# A nanobody interface on a VOC domain-containing protein

## The target surface

The target was a VOC domain-containing protein from Sphingomonadaceae, and the binder was a nanobody of 118 residues. Residues are numbered sequentially along each chain as shown, not by an antibody scheme.

Target sequence: MARYGALLGLSNWKRMDTDYVGRYRDSQGRIANRNAFAPWGAIHLEMIEPGVGDGNAKEWLRTRGEGIFHVGVATDDVRDRPLEADVIFEVLSQRQPDGSTAIVHLDTVTALGFFVELTWRPMAQRLDDWVRSAID

Starting nanobody: QVQLVESGGGLVQPGGSLRLSCVDSRSISDYPSMNWYRQAPGKERELVAALITGEPPYYADSVKGRFTISRDNAKNTVYLQMRDLKPEDTAVYYCNLREWFVIGNSPWGQGTQVTVSS

The structures were modelled, and whether each change helped or hurt binding was likewise a computational prediction that no measurement has confirmed.

The modelled site combined strands around Asp19, Val21, Arg23 and Arg30, a loop from Leu92 to Gly99, and a helical stretch from Pro122 to Trp130. In the starting complex, Pro32 and Ser33 of the nanobody's first variable loop (CDR1) lay against target Arg95 and Ser93. In CDR2, Ile52, Glu55 and Tyr58 faced the strands and the Leu92 to Arg95 segment. In CDR3, Phe101 rested on target Arg126. This starting nanobody was the first incumbent, the design against which the next was compared.

## The CDR2 edge and the CDR3 tip

The first design carried Tyr58Gln, near the end of CDR2. Tyr58 had covered target Val21, Gly29 and Arg30. The substitution was predicted to destabilize the complex, and the incumbent stayed. Gln58 rested only on Gln28, while the neighboring backbone hydrogen bond from Pro56 to Gln28 disappeared. The smaller, non-aromatic side chain probably covered the strands less well.

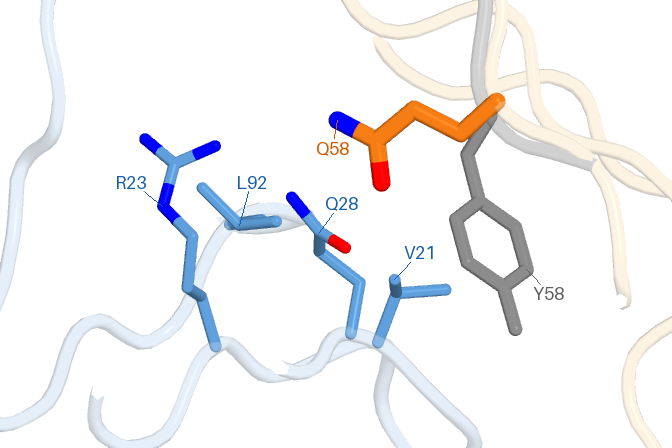
Tyr58Gln near target Val21, Arg23, Gln28 and Leu92, with the old side chain gray, the new one orange, the target's residues blue, and the old binder laid onto the new pose. Throughout, dashed lines are the polar contacts of just the one model drawn; the description keeps to bonds found in a majority of the models.

The next design took up Trp100Ser in CDR3, where the tryptophan had only grazed target Met123. Predicted affinity was essentially unchanged, so the substitution was not kept. Ser100 made an equally slight contact, now with Gln94. Trading one marginal contact for another may explain the neutral result.

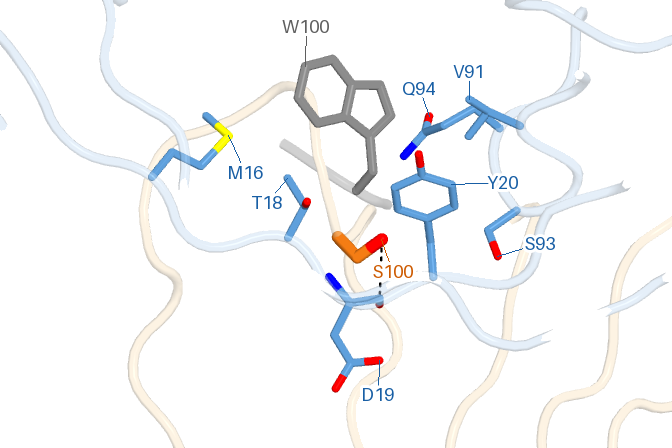
Trp100Ser, with target Asp19, Tyr20, Ser93 and Gln94 among the residues drawn.

Glu99Pro and Phe101Tyr were then combined. Glu99 had no steady contact with the target, whereas Phe101 lay on Arg126. By the model, the pair was about as likely to bind as the incumbent, which remained in place. Pro99 brushed Gln94, and Tyr101 shifted to Leu127. Both residues at position 101 are aromatic, which may be why the exchange cost little.

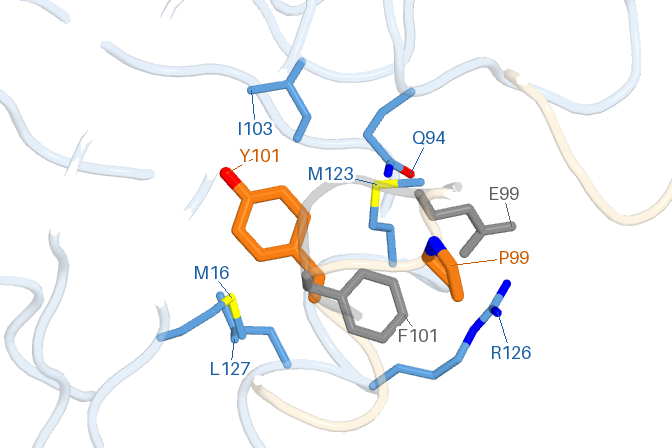
Phe101Tyr and Glu99Pro near target Gln94, Met123, Arg126 and Leu127.

Ala50Pro changed a small CDR2 residue that made slight contact with target Val21. The substitution was computed to be strongly unfavorable and was dropped. The model no longer placed the binder reliably, so no new contacts could be read. Proline restricts the backbone and cannot donate a backbone hydrogen bond, which may have disturbed the loop.

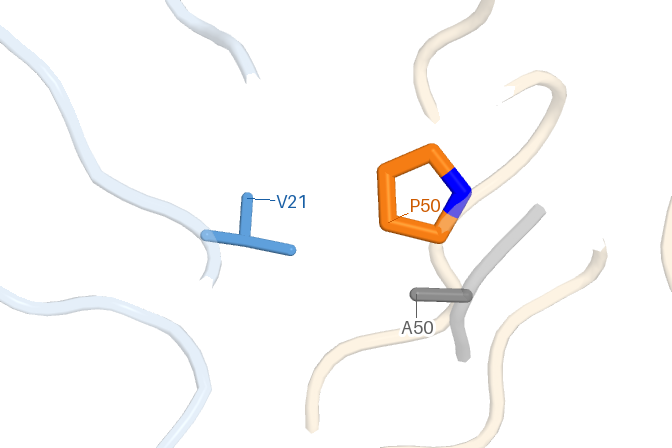
Ala50Pro beside target Val21.

Another design joined Pro57Arg, Tyr58Gly and Glu99Asn. Pro57 had lightly touched Gln28, Tyr58 had covered Val21, Gly29 and Arg30, and Glu99 had lacked a steady partner. Together they made binding less likely, by the model, and none was retained. Arg57 found no lasting contact and Gly58 only skimmed Gln28, although the backbone of Asn99 gained a hydrogen bond to Gln94. Removing the tyrosine side chain may have contributed, but the three effects cannot be separated.

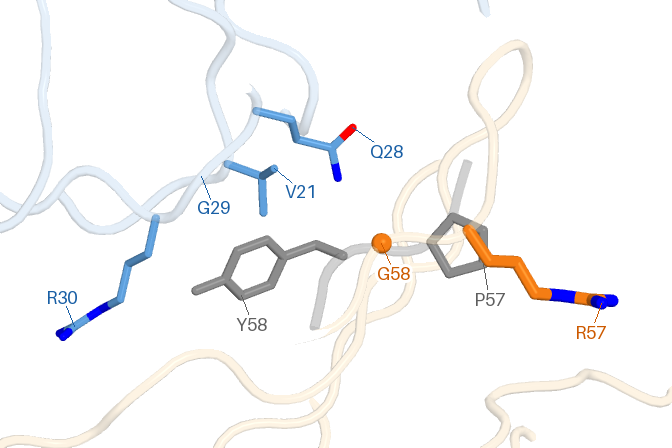
Tyr58Gly and Pro57Arg near target Val21, Gln28, Gly29 and Arg30.

## The acidic contact in CDR2 and the face of CDR3

Ser33Thr, Glu55Leu and Pro57Leu came together in the following design. Ser33 had rested on target Ser93, and Pro57 had lightly touched Gln28. Glu55 had formed salt bridges with Arg23 and Arg95 and lain against Leu92, despite the like charge of nearby Glu90. Predicted affinity fell sharply, and the incumbent was unchanged. No dependable pose emerged. Leucine cannot replace the negative charge between the arginines, a plausible but unisolated cause.

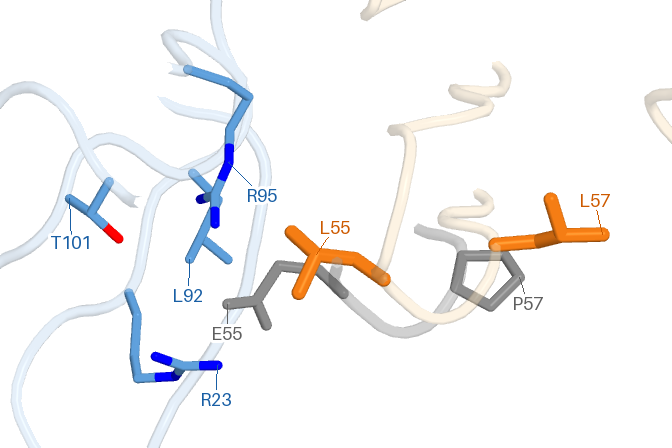
Glu55Leu and Pro57Leu near target Arg23, Leu92, Arg95 and Thr101.

A CDR3 design carried Trp100Tyr, Phe101Gly and Ile103Val. Trp100 had grazed Met123, Phe101 had covered Arg126, and Ile103 had made no steady contact. The combination was predicted to leave the stability of the complex nearly unaltered and was not adopted. Tyr100 now lay against Arg95 and Gly99, Val103 reached Met123, and Gly101 formed a backbone-to-backbone hydrogen bond with Arg95. These gains may have offset the lost phenylalanine contact.

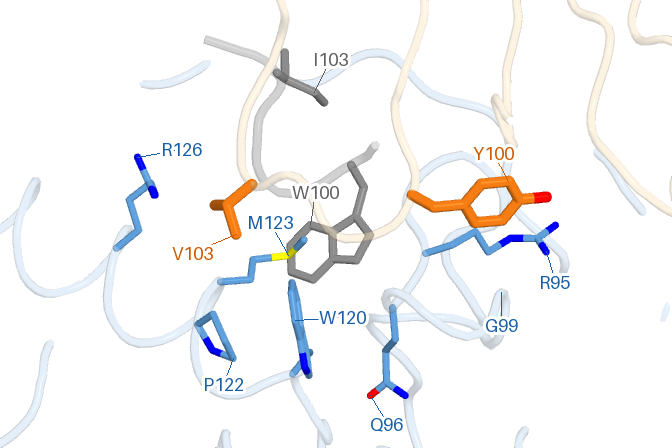
Trp100Tyr and Ile103Val near target Arg95, Gly99, Met123 and Arg126, with the old binder laid onto the new pose.

Glu55Asn altered the acidic CDR2 position alone. As before, Glu55 had paired with Arg23 and Arg95 and touched Leu92. The substitution was computed to be unfavorable, and glutamate stayed. Asn55 kept a hydrogen bond to Arg23, but the salt bridges were gone, as was the backbone hydrogen bond from Pro56 to Gln28. A neutral side chain probably suited this arginine-rich spot less well than a charged one.

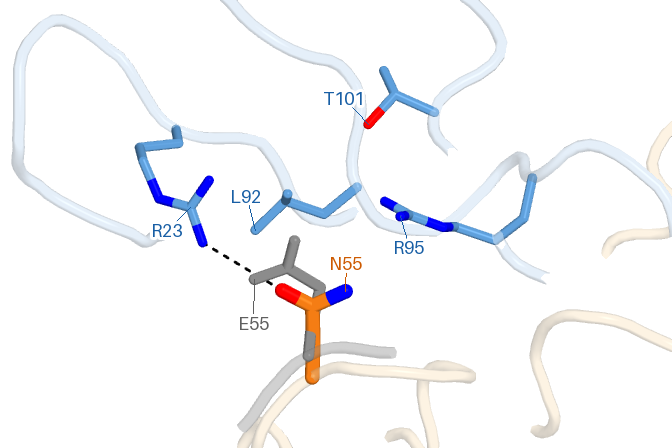
Glu55Asn near target Arg23, Leu92, Arg95 and Thr101.

## Around target Arg95

Pro32Trp in CDR1 was paired with Tyr58Ser in CDR2. Pro32 had rested on Arg95, and Tyr58 had covered Val21, Gly29 and Arg30. By the model, the double substitution was much less likely to bind, and it was set aside. Neither new residue had a trustworthy placement. Loss of the tyrosine's aromatic surface could be involved, as could the bulk of Trp32.

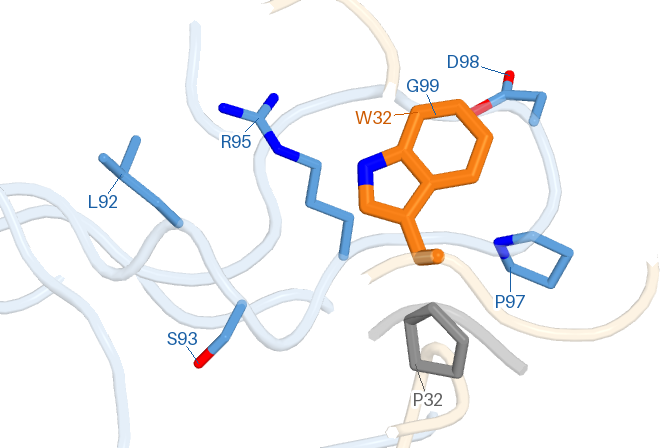
Pro32Trp near target Leu92, Ser93, Arg95 and Pro97.

Pro32Ile and Glu99Leu followed as a pair. Pro32 had lain on Arg95, while Glu99 had made no steady contact. The pair was predicted to destabilize the complex, and the incumbent held. Ile32 still rested on Arg95, and Leu99 still had no lasting partner. The contacts therefore do not explain the decline.

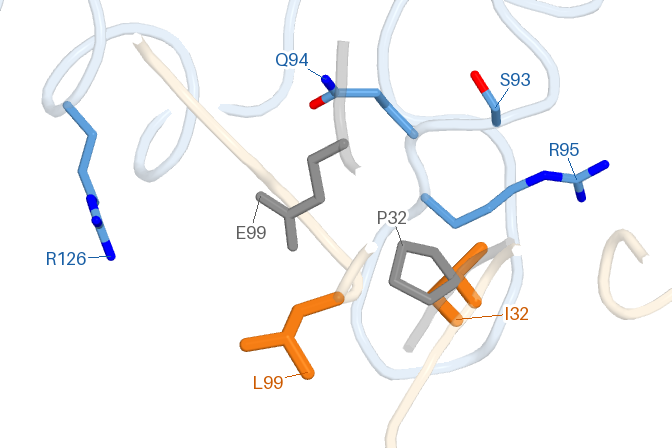
Pro32Ile and Glu99Leu near target Ser93, Gln94, Arg95 and Arg126.

Gly54Ala and Glu99Thr were introduced together. Gly54 had slightly touched Arg95, and Glu99 had lacked a steady target contact. Predicted affinity rose, and both substitutions were carried forward in a new incumbent. Ala54 made slight contact with Arg95 and Gly99, Thr99 grazed Gln94, and the side chain of Asn105 gained a hydrogen bond to the backbone of Arg15. These modest changes do not show which substitution mattered.

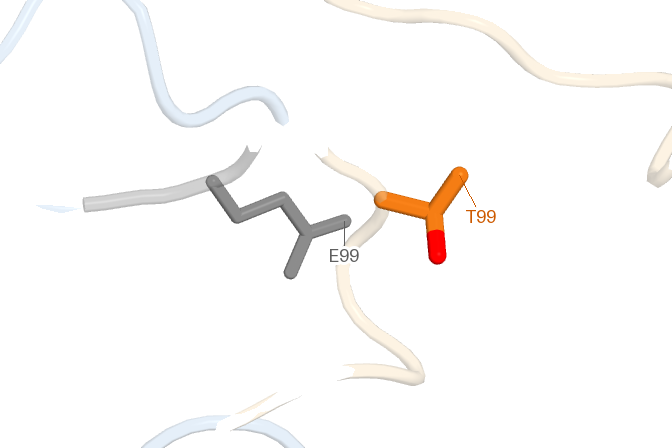
Glu99Thr with the old binder laid onto the new pose, no target residue being close enough to be drawn.

On that background, Pro32Ala was combined with Ile52Asn. Pro32 had touched Arg95, and Ile52 had lain against Val21 and Leu92. The outcome was computed to be markedly unfavorable, and both changes were discarded. No reliable pose remained to compare. Placing a polar asparagine where isoleucine met nonpolar Val21 and Leu92 may have been costly, though Pro32Ala was not tested separately.

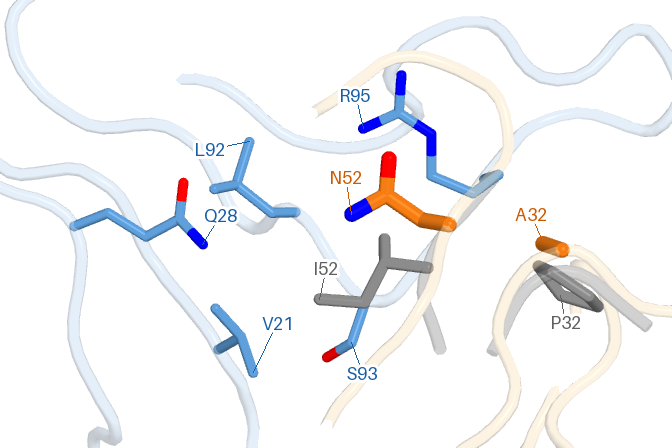
Ile52Asn and Pro32Ala near target Val21, Leu92, Ser93 and Arg95.

Pro32Asp then changed position 32 by itself, again replacing a proline that rested on Arg95. It was more likely to bind, by the model, and became part of the incumbent. Asp32 lay against Gln94 and Arg95, and its side chain hydrogen-bonded to the backbone of Arg95. Trp100 also settled on Met123. A negative charge beside the positively charged arginine is a likely reason for the gain.

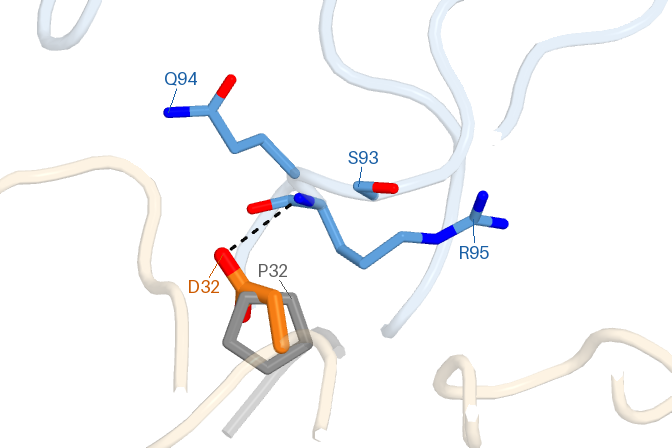
Pro32Asp near target Ser93, Gln94 and Arg95.

The next design united Ser29Phe, Thr53Val and Ser106Gly. Ser29 and Ser106 had no steady target contacts, whereas the backbone of Thr53 had hydrogen-bonded to Arg95. The set was predicted to stabilize the complex, and all three substitutions entered the incumbent. Val53 kept that backbone bond and also lay against Arg95; Phe29 and Gly106 still made no steady contact. Elsewhere, the backbone of Val102 bonded to Gln94, and Asn105 reached Asp17 and Thr18, while Glu55 lost its salt bridge with Arg95 and Trp100 left Arg126. The gain belongs to the set, not demonstrably to Val53.

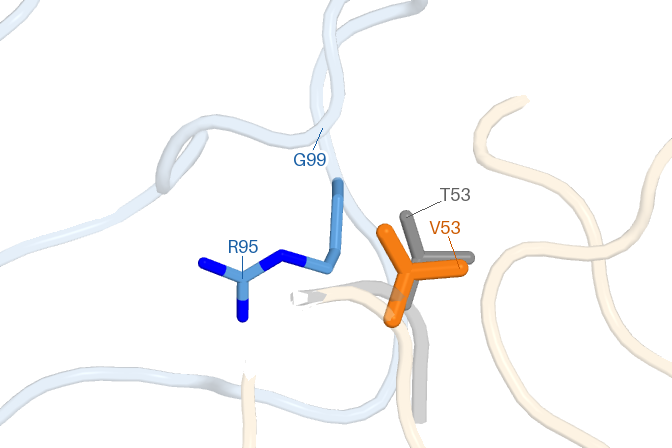
Thr53Val near target Arg95 and Gly99.

## CDR3 between the strands and the helix

Arg98His and Val102Asn altered CDR3 together. The side chain of Arg98 had hydrogen-bonded to the backbone of Asp19, and the backbone of Val102 had bonded to Gln94. Predicted affinity fell, and neither substitution was kept. His98 only skimmed Asp19 and Ser93, and Asn102 lost its steady contact. Glu55 regained its salt bridge with Arg95, but hydrogen bonds from Ser33 and Phe101 were lost. The shorter histidine may have held the strand less well, although the pair leaves its share uncertain.

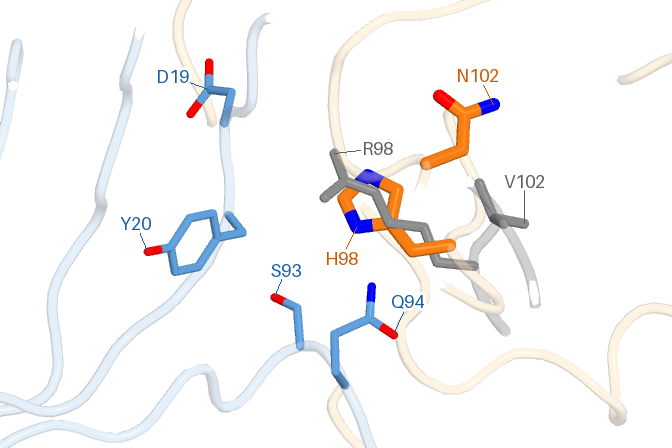
Arg98His and Val102Asn near target Asp19, Tyr20, Ser93 and Gln94.

Ala50Leu and Ile103Glu formed another pair. Ala50 had slightly touched Val21, while Ile103 had lain against Arg126, Leu127 and Trp130. By the model, this design was far less likely to bind, and the incumbent persisted. The new side chains had no dependable positions. A charged glutamate may fit poorly beside Leu127 and Trp130, but the larger residue at position 50 could also have contributed.

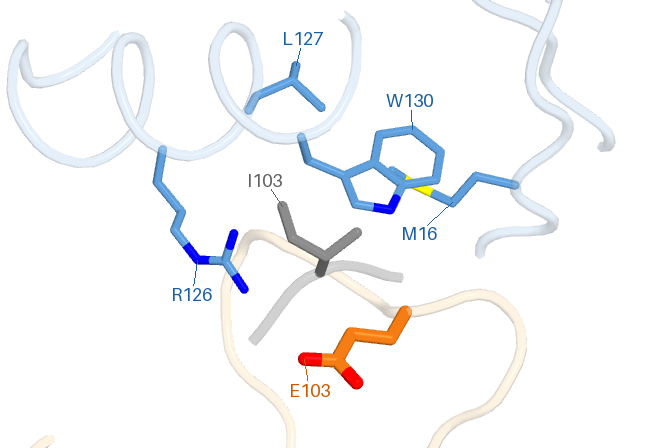
Ile103Glu near target Met16, Arg126, Leu127 and Trp130, with the variant laid onto the earlier design's pose.

Thr99His addressed a CDR3 residue whose backbone had hydrogen-bonded to Gln94. The substitution was predicted to make little difference, and threonine was retained. His99 preserved the same backbone bond. This fits a position where the backbone contact matters more than the side chain.

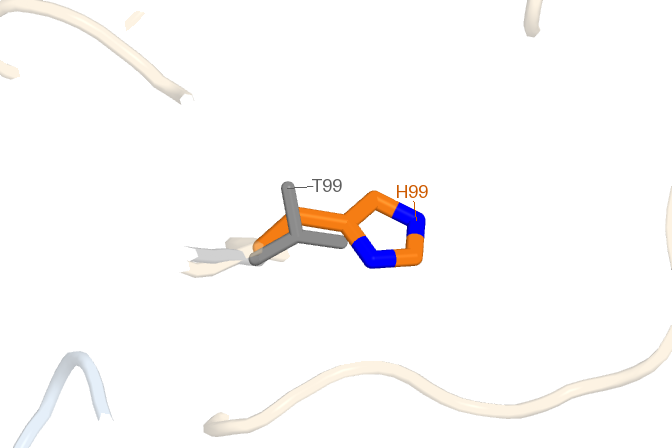
Thr99His, with no target residue close enough to be drawn.

## The assembled interface

The overall best was the incumbent carrying Ser29Phe, Pro32Asp, Thr53Val, Gly54Ala, Glu99Thr and Ser106Gly. It was predicted to bind far better than the starting nanobody, with a confidently modelled interface.

Best design: QVQLVESGGGLVQPGGSLRLSCVDSRSIFDYDSMNWYRQAPGKERELVAALIVAEPPYYADSVKGRFTISRDNAKNTVYLQMRDLKPEDTAVYYCNLRTWFVIGNGPWGQGTQVTVSS

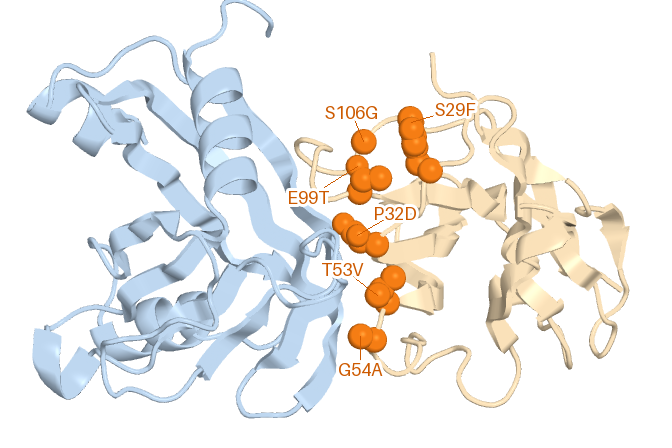
The whole final complex, with the target pale blue, the binder pale orange, and the side chains that differ from the start shown as orange spheres.

## What this target wants from a binder

The predictions favor an acidic side chain at binder position 32, beside target Arg95; aspartate improved on proline when tested alone. They also favor glutamate at position 55, facing Arg23, since asparagine alone was unfavorable. At position 58, a tyrosine covering Val21, Gly29 and Arg30 is preferred to glutamine, and the combined designs with glycine or serine agree.

Nonpolar residues appear suited to positions 52 and 103, against Val21 and Leu92 and against the Arg126 to Trp130 helix, although the polar or charged replacements were tested only in pairs. Valine at 53 belongs to a favorable set, but its own contribution is unresolved. Arg98 and Val102 are best retained together, as their separate roles are unknown.

Position 99 tolerated histidine in place of threonine, and positions 100 and 101 accepted some changes in the starting background, where Trp100 made less contact than it did in the best design. The clearest substitution to avoid is proline at position 50; leucine there is also suspect, though it was tested only alongside Ile103Glu. More broadly, the predictions favor keeping negative charge near the target's arginines and nonpolar surface against its nonpolar patches.